This site on a tetratricopeptide repeat protein from Nostoc sp. posed a problem of mixed chemistry. A binder had to cover hydrophobic side chains while accommodating the charged and hydrogen-bonding groups among them, which are costly to bury without partners. Nothing was tested at the bench, so all structures and effects on binding here are computed predictions.

Target sequence: FLNYRQGNHKLAIADFNQALQINPNLADAYGNRGLAEYALGDRKNAINDLEQAASLFQRQGDTLRYKQTQALLEQIQP

Starting 94-residue minibinder: SKLKEIKLHLLILAFPLSQDPELERKSGKKLAEAQKAADKADDADDEDARKKVRKFLKSVRKNADPASPNAAIQANAVDRIAELLGDDPDDDDN

Modelled complex:
Amino acid sequence: FLNYRQGNHKLAIADFNQALQINPNLADAYGNRGLAEYALGDRKNAINDLEQAASLFQRQGDTLRYKQTQALLEQIQP
Amino acid sequence: SKLKEIKLHLLILAFPLSQDPELERKSGKKLAEAQKAADKADDADDEDARKKVRKFLKSVRKNADPASPNAAIQANAVDRIAELLGDDPDDDDN
């Protein structure tokens, strides 16, 4: 079960990669991929994905999710 | 600080919760109470904050969909908060 959790983050990333190949403007998929990357310790890719999600949420007028994503970025950046 | 890490993982859980209206209805008030209590607490030993955070974690464990693409994110954040609280993950919701 413990190895199952780490494998699930990689599987989740693969699912989000597939979704983003179909539609590269899915802000939720960038945000979810960023959180999975953060859980694996990949801080650089996590920040890049969360920044992309925030940009898309802002452009789409989703103020709530934009603020949620900005709060996450503030906490995970040094 | 343990309290800051607890708050971070509550934010991580807020993200997939806002994507699932059923989970938000069942767990969203508990998340808000946990965040408010954690914001008022001086440290991770605050009993009100610990109680409300545990109540929220129990609700997520009960109501989150293990087949969701977000299941790994949710499980990891729940386990990290429980570890920071000193809770035994083998102990059934206590």

The binder initially laid helix 1 across target residues including Leu35, Tyr38 and Leu72, and helix 4 near target Arg5, Asn8 and His9. Every change was made to the binder's parent sequence, meaning the best design up to that point.

## Trial 1: Positions 72 and 76

Alanine 72 to valine and asparagine 76 to aspartate altered helix 4, where both residues touched target His9 and Ala72 also met Asn8. The variant was predicted to be better able to bind, and became the parent sequence. Both positions kept their contacts, and Asp76 added a salt bridge to target Arg5, a plausible source of the gain.

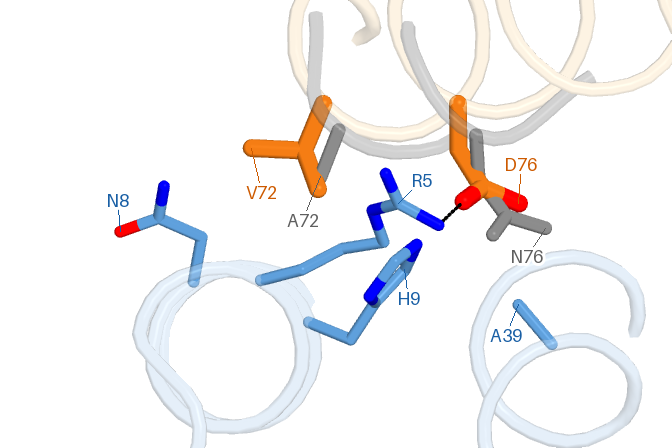
Alanine 72 to valine and asparagine 76 to aspartate near target Arg5, Asn8 and His9, with old side chains gray, new ones orange and target residues blue. Only one of the repeated predictions is pictured each time, with dashes for its possible hydrogen bonds; the text counts only contacts that most of the models share.

## Trial 2: Positions 15 and 72

Phenylalanine 15 to serine replaced a helix 1 ring nestled against target Gly31, Asn32, Leu35, Phe57 and Leu72, while valine 72 to threonine added a hydroxyl beside target Asn8 and His9. The predicted effect on binding was strongly negative. No reliable bound arrangement emerged, though losing so much nonpolar surface with the ring seemed the likelier cause.

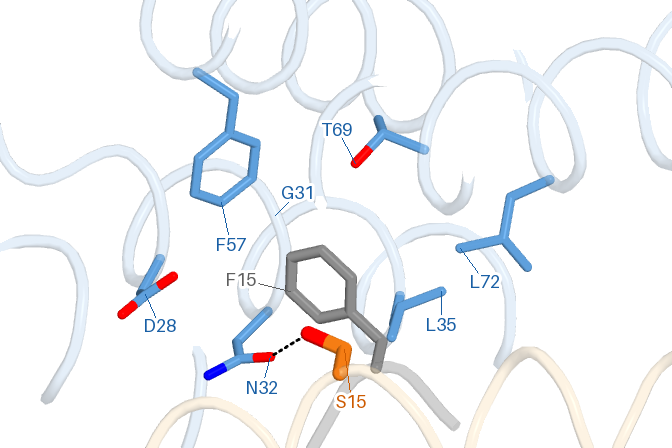
Phenylalanine 15 to serine near target Leu35, Phe57 and Leu72.

## Trial 3: Positions 11 and 80

Leucine 11 to phenylalanine came with arginine 80 to lysine. Leu11 had rested on target Ala71 and Leu72, and Arg80 lay near the similarly charged target Arg5. The modelled interface was much less stable. Phe11 traded target Leu72 for Gln75, suggesting a poorly fitting ring, and Lys80 made no lasting contact.

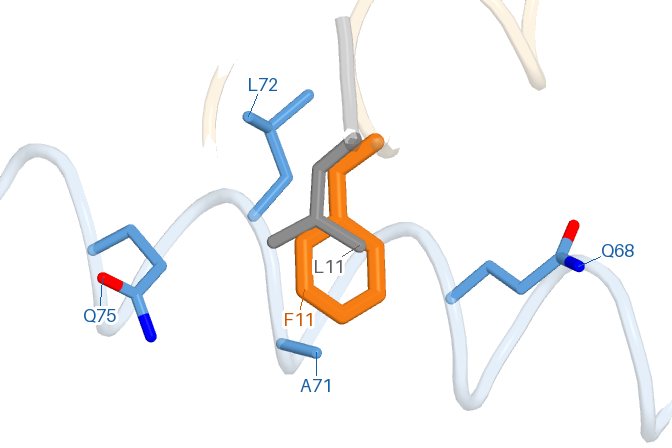
Leucine 11 to phenylalanine near target Ala71, Leu72 and Gln75.

## Trial 4: Positions 72 and 80

Valine 72 to alanine shrank the residue against target Asn8 and His9, and arginine 80 to glutamine removed the charge near target Arg5. Predicted affinity stayed about where it was, and the parent sequence was retained. Ala72 kept both contacts, while Gln80 held none. This hinted that Asp76 had driven the earlier gain, although it was never tried alone.

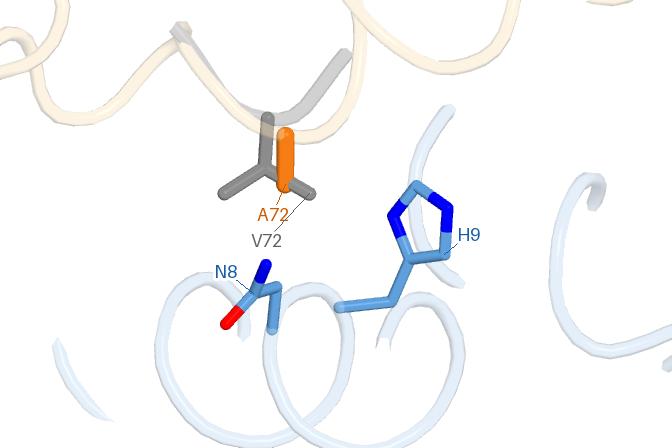
Valine 72 to alanine beside target Asn8 and His9.

## Trial 5: Positions 19 and 72

Glutamine 19 to aspartate accompanied valine 72 to aspartate. Gln19 had touched target Asp28 and hydrogen-bonded to Asn32, while Val72 met target Asn8 and His9. The pair yielded a far looser binder in the model. Asp19 lost both partners, perhaps being too short and repelled by target Asp28. Asp72 hydrogen-bonded to target Asn8 but left His9.

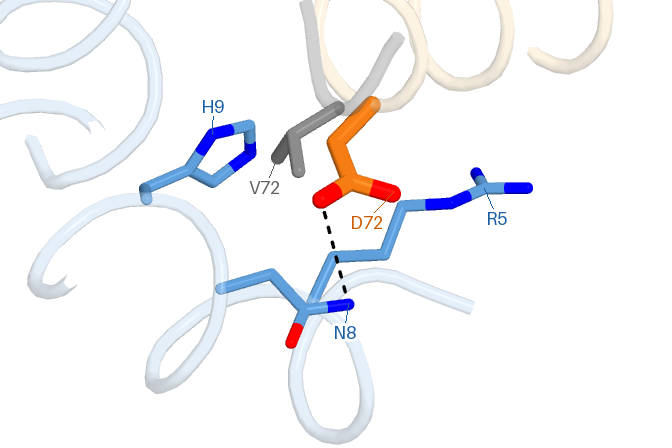
Valine 72 to aspartate near target Arg5, Asn8 and His9.

## Trial 6: Positions 18 and 72

Serine 18 to glutamate changed a residue with a backbone hydrogen bond to target Arg65, and valine 72 to glutamine lengthened the one against target Asn8 and His9. The variant was expected to be less able to bind. Glu18 lay against target Arg65 and Gln68 without a salt bridge, and Gln72 kept only target His9. Both longer chains may have fitted poorly.

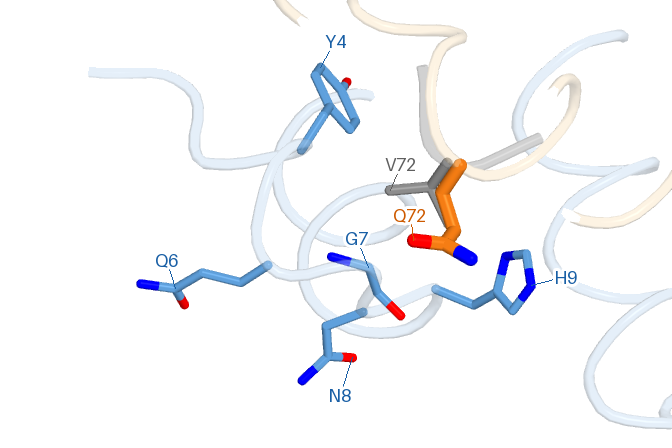
Valine 72 to glutamine beside target Asn8 and His9.

## Trial 7: Positions 11 and 19

Leucine 11 to glutamate was paired with glutamine 19 to serine. Leu11 had covered target Ala71 and Leu72, and Gln19 had reached target Asp28 and Asn32. The computed effect on binding was negative. Glu11 kept only target Leu72, an unsuitable neighbor for a charge, and Ser19 lost the hydrogen bond to target Asn32, probably for lack of reach.

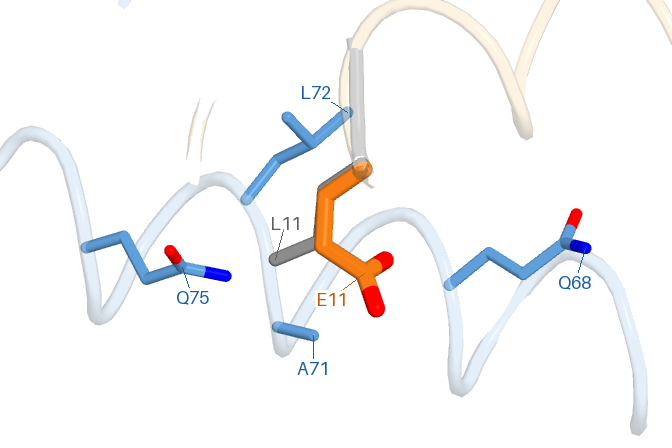
Leucine 11 to glutamate near target Ala71 and Leu72.

## Trial 8: Positions 12 and 16

Isoleucine 12 to valine trimmed a residue lying on target Leu35 and Tyr38, and proline 16 to leucine replaced one that only grazed target Leu35. The predicted interface was more stable, making this the parent sequence. Val12 gave up target Tyr38, but both new residues pressed on target Leu35. Removing proline may also have steadied helix 1 by restoring a backbone NH.

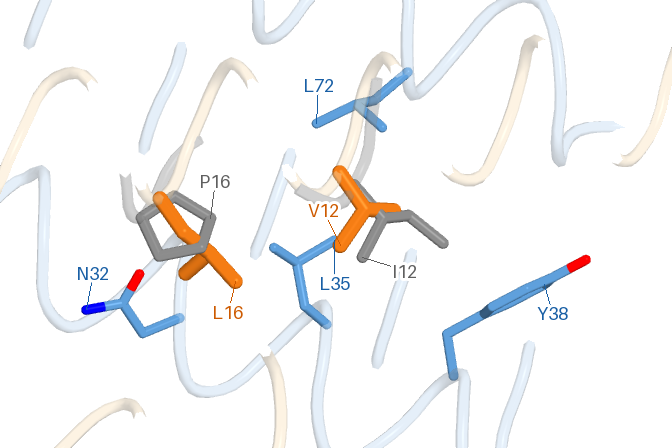
Isoleucine 12 to valine and proline 16 to leucine near target Leu35 and Tyr38.

## Trial 9: Positions 4 and 15

Lysine 4 to glutamate reversed a charge that brushed target Gln75, and phenylalanine 15 to isoleucine replaced the ring against target Gly31, Leu35, Phe57, Arg65 and Leu72. Predicted affinity fell. Glu4 remained peripheral, while Ile15 reached only target Gln68 and Leu72, suggesting that hydrophobicity could not substitute for the ring's size and shape.

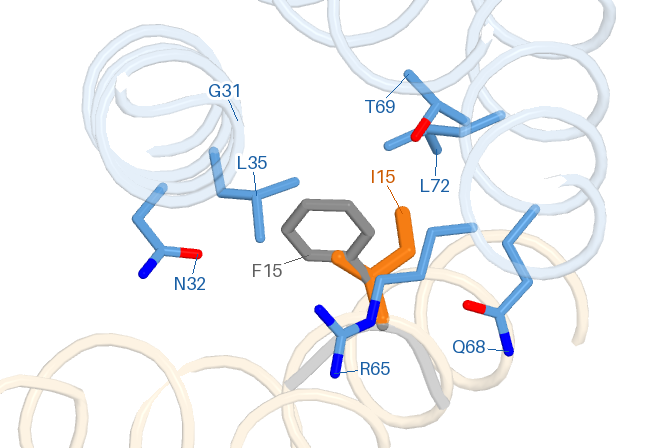
Phenylalanine 15 to isoleucine near target Leu35, Gln68 and Leu72.

## Trial 10: Positions 8 and 11

Leucine 8 to valine joined leucine 11 to isoleucine. Leu8 had contacted target Tyr38, Gln75 and Ile76, and Leu11 target Ala71 and Leu72. The result was a much looser predicted binder. Val8 retained only target Gln75, and Ile11 only target Leu72. Both branch close to the backbone, which probably cost reach and suited the helix less well.

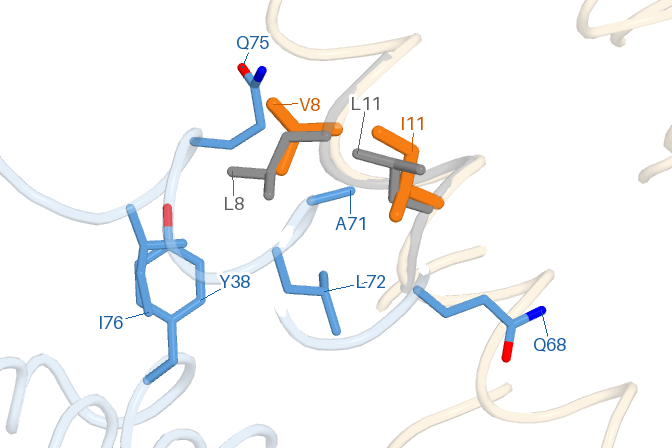
Leucine 8 to valine and leucine 11 to isoleucine near target Tyr38, Ala71, Leu72 and Ile76.

## Trial 11: Positions 4 and 18

Lysine 4 to alanine shortened a residue skimming target Gln75, and serine 18 to aspartate replaced one now hydrogen-bonded to target Arg65 and Gln68. The variant was predicted to bind less well. Ala4 made no stable contact. Asp18 kept the bond to target Gln68 but merely touched Arg65, so its charge apparently went unpaired, as glutamate's had.

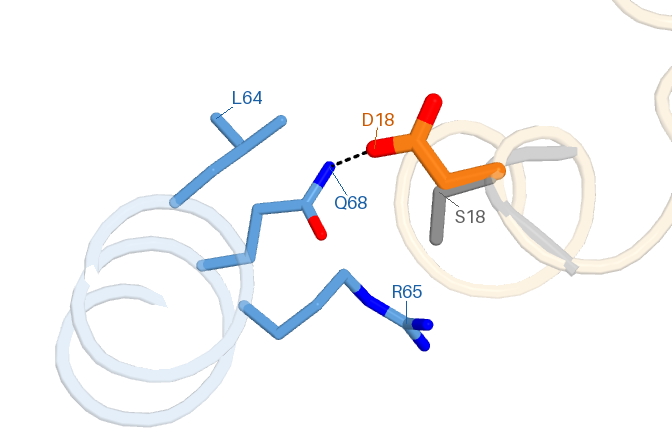
Serine 18 to aspartate beside target Arg65 and Gln68.

## Trial 12: Positions 79 and 84

Aspartate 79 to asparagine and leucine 84 to glycine both fell in helix 4. Asp79, originally salt-bridged to target Arg5, now hardly reached it, and Leu84 had no regular partner. The predicted effect on binding was positive, and this became the parent sequence. Neither new residue held a target contact, and binder Ser18 lost its hydrogen bond to target Arg65, so the contacts did not explain the gain.

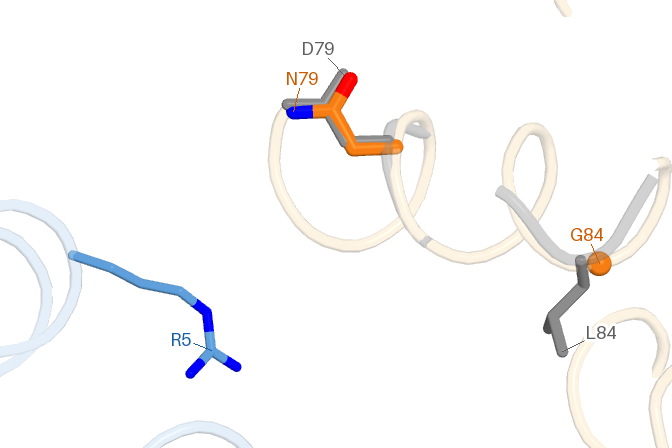
Aspartate 79 to asparagine and leucine 84 to glycine, shown with target Arg5.

## Trial 13: Positions 15 and 19

Phenylalanine 15 to asparagine came with glutamine 19 to tyrosine. Phe15 had lain against target Gly31, Leu35, Phe57 and Leu72, and Gln19 against target Asp28 and Asn32. The computed interface was far less stable. Asn15 hydrogen-bonded to the backbone of target Gln68, and Tyr19 spread onto target Gly31, Leu35 and Phe57 without glutamine's hydrogen bond. A ring supplied from another position seemingly could not replace Phe15.

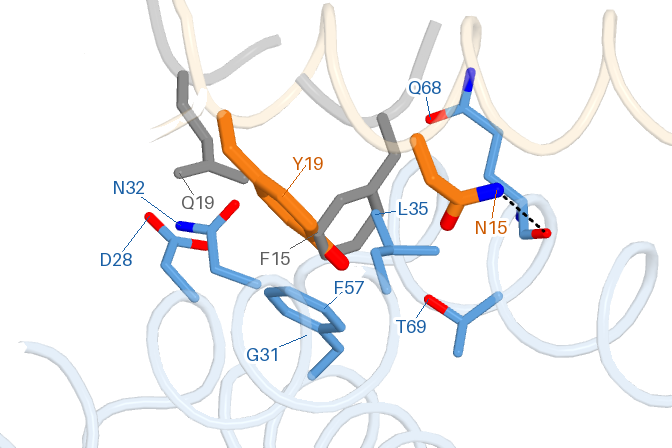
Phenylalanine 15 to asparagine and glutamine 19 to tyrosine near target Asn32, Leu35 and Phe57.

## Trial 14: Positions 16 and 76

Leucine 16 to tryptophan enlarged a residue now only brushing target Asn32 and Leu35. Aspartate 76 to glutamate lengthened the one that paired with target Arg5 and touched His9. Predicted affinity fell sharply. The complex could not be modelled with confidence, leaving crowding by tryptophan and a misplaced carboxylate as guesses.

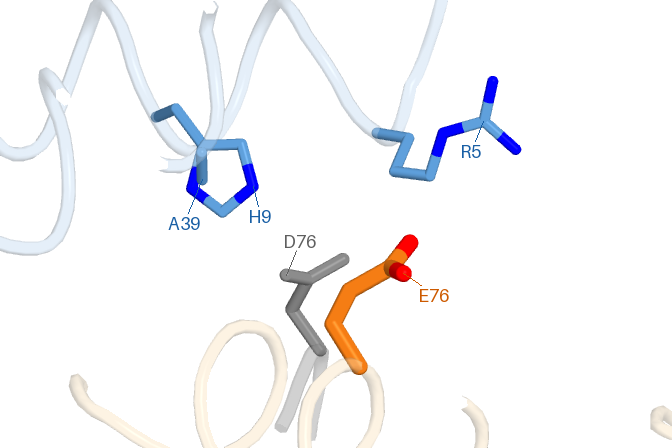
Aspartate 76 to glutamate near target Arg5 and His9.

## Trial 15: Positions 14 and 72

Alanine 14 to asparagine altered a residue with a backbone hydrogen bond to target Gln68, and valine 72 to arginine replaced the one against target Asn8 and His9. Together they yielded a looser predicted binder. Asn14 scarcely met target Gln68, and Arg72 hydrogen-bonded to target Asn8 but lost His9. The new bond apparently did not repay those losses.

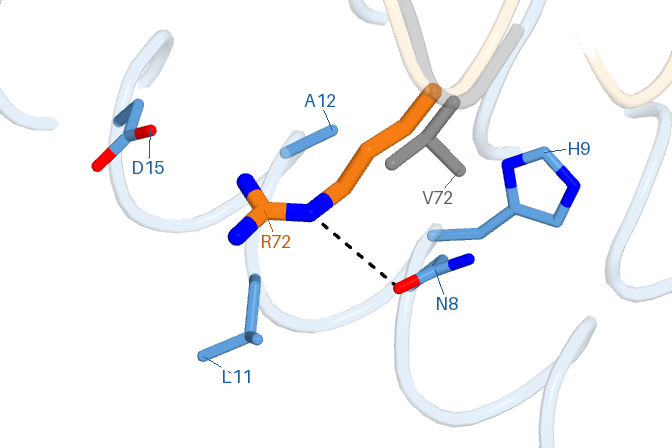
Valine 72 to arginine beside target Asn8 and His9.

## Trial 16: Positions 14 and 16

Alanine 14 to leucine accompanied leucine 16 to arginine. Ala14 had made the backbone hydrogen bond to target Gln68, and Leu16 had lightly touched target Asn32 and Leu35. The variant was expected to be much less able to bind. Leu14 leaned on target Gln68 without that bond, perhaps preventing close approach, and Arg16 found no consistent partner.

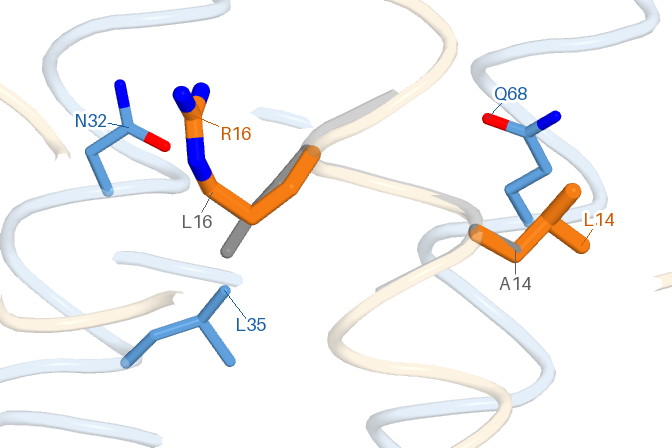
Alanine 14 to leucine and leucine 16 to arginine near target Asn32, Leu35 and Gln68.

## The resulting design

The best design combined the changes from trials 1, 8 and 12. It was predicted to bind far better than the starting design, with a confidently modelled interface.

Its sequence: SKLKEIKLHLLVLAFLLSQDPELERKSGKKLAEAQKAADKADDADDEDARKKVRKFLKSVRKNADPASPNAVIQADAVNRIAEGLGDDPDDDDN

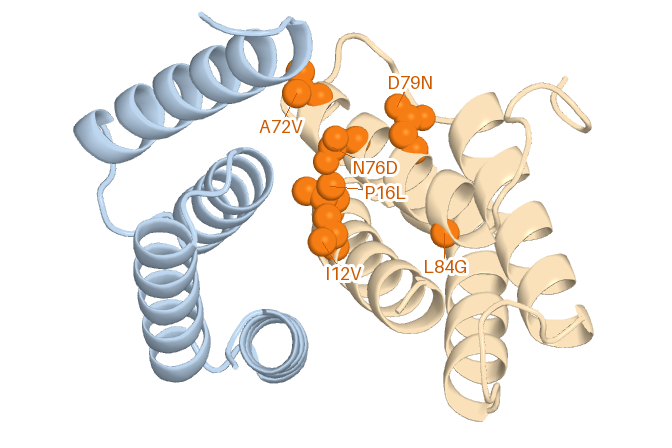
The final complex, with the target pale blue, the binder pale orange and side chains that differ from the start as orange spheres.

## What this target wants

Because changes came in pairs, each preference remained an inference. The predictions favored a hydrophobic face on binder helix 1, with an aromatic Phe15 against target Leu35, Phe57 and Leu72, Leu8 reaching target Tyr38 and Ile76, and Leu11 covering target Ala71 and Leu72. Modest aliphatic residues suited binder positions 12 and 16. Around these, small Ala14 and Ser18 hydrogen-bonded to target Gln68, and binder Gln19 had the length to reach target Asn32.

On helix 4, the predictions favored Asp76 opposite target Arg5, and alanine or valine at position 72 against target Asn8 and His9. They argued against replacing binder Phe15, Leu8 or Leu11, and against acids at binder positions 18 and 19, larger residues at 14, tryptophan or arginine at 16, and polar or charged side chains at 72.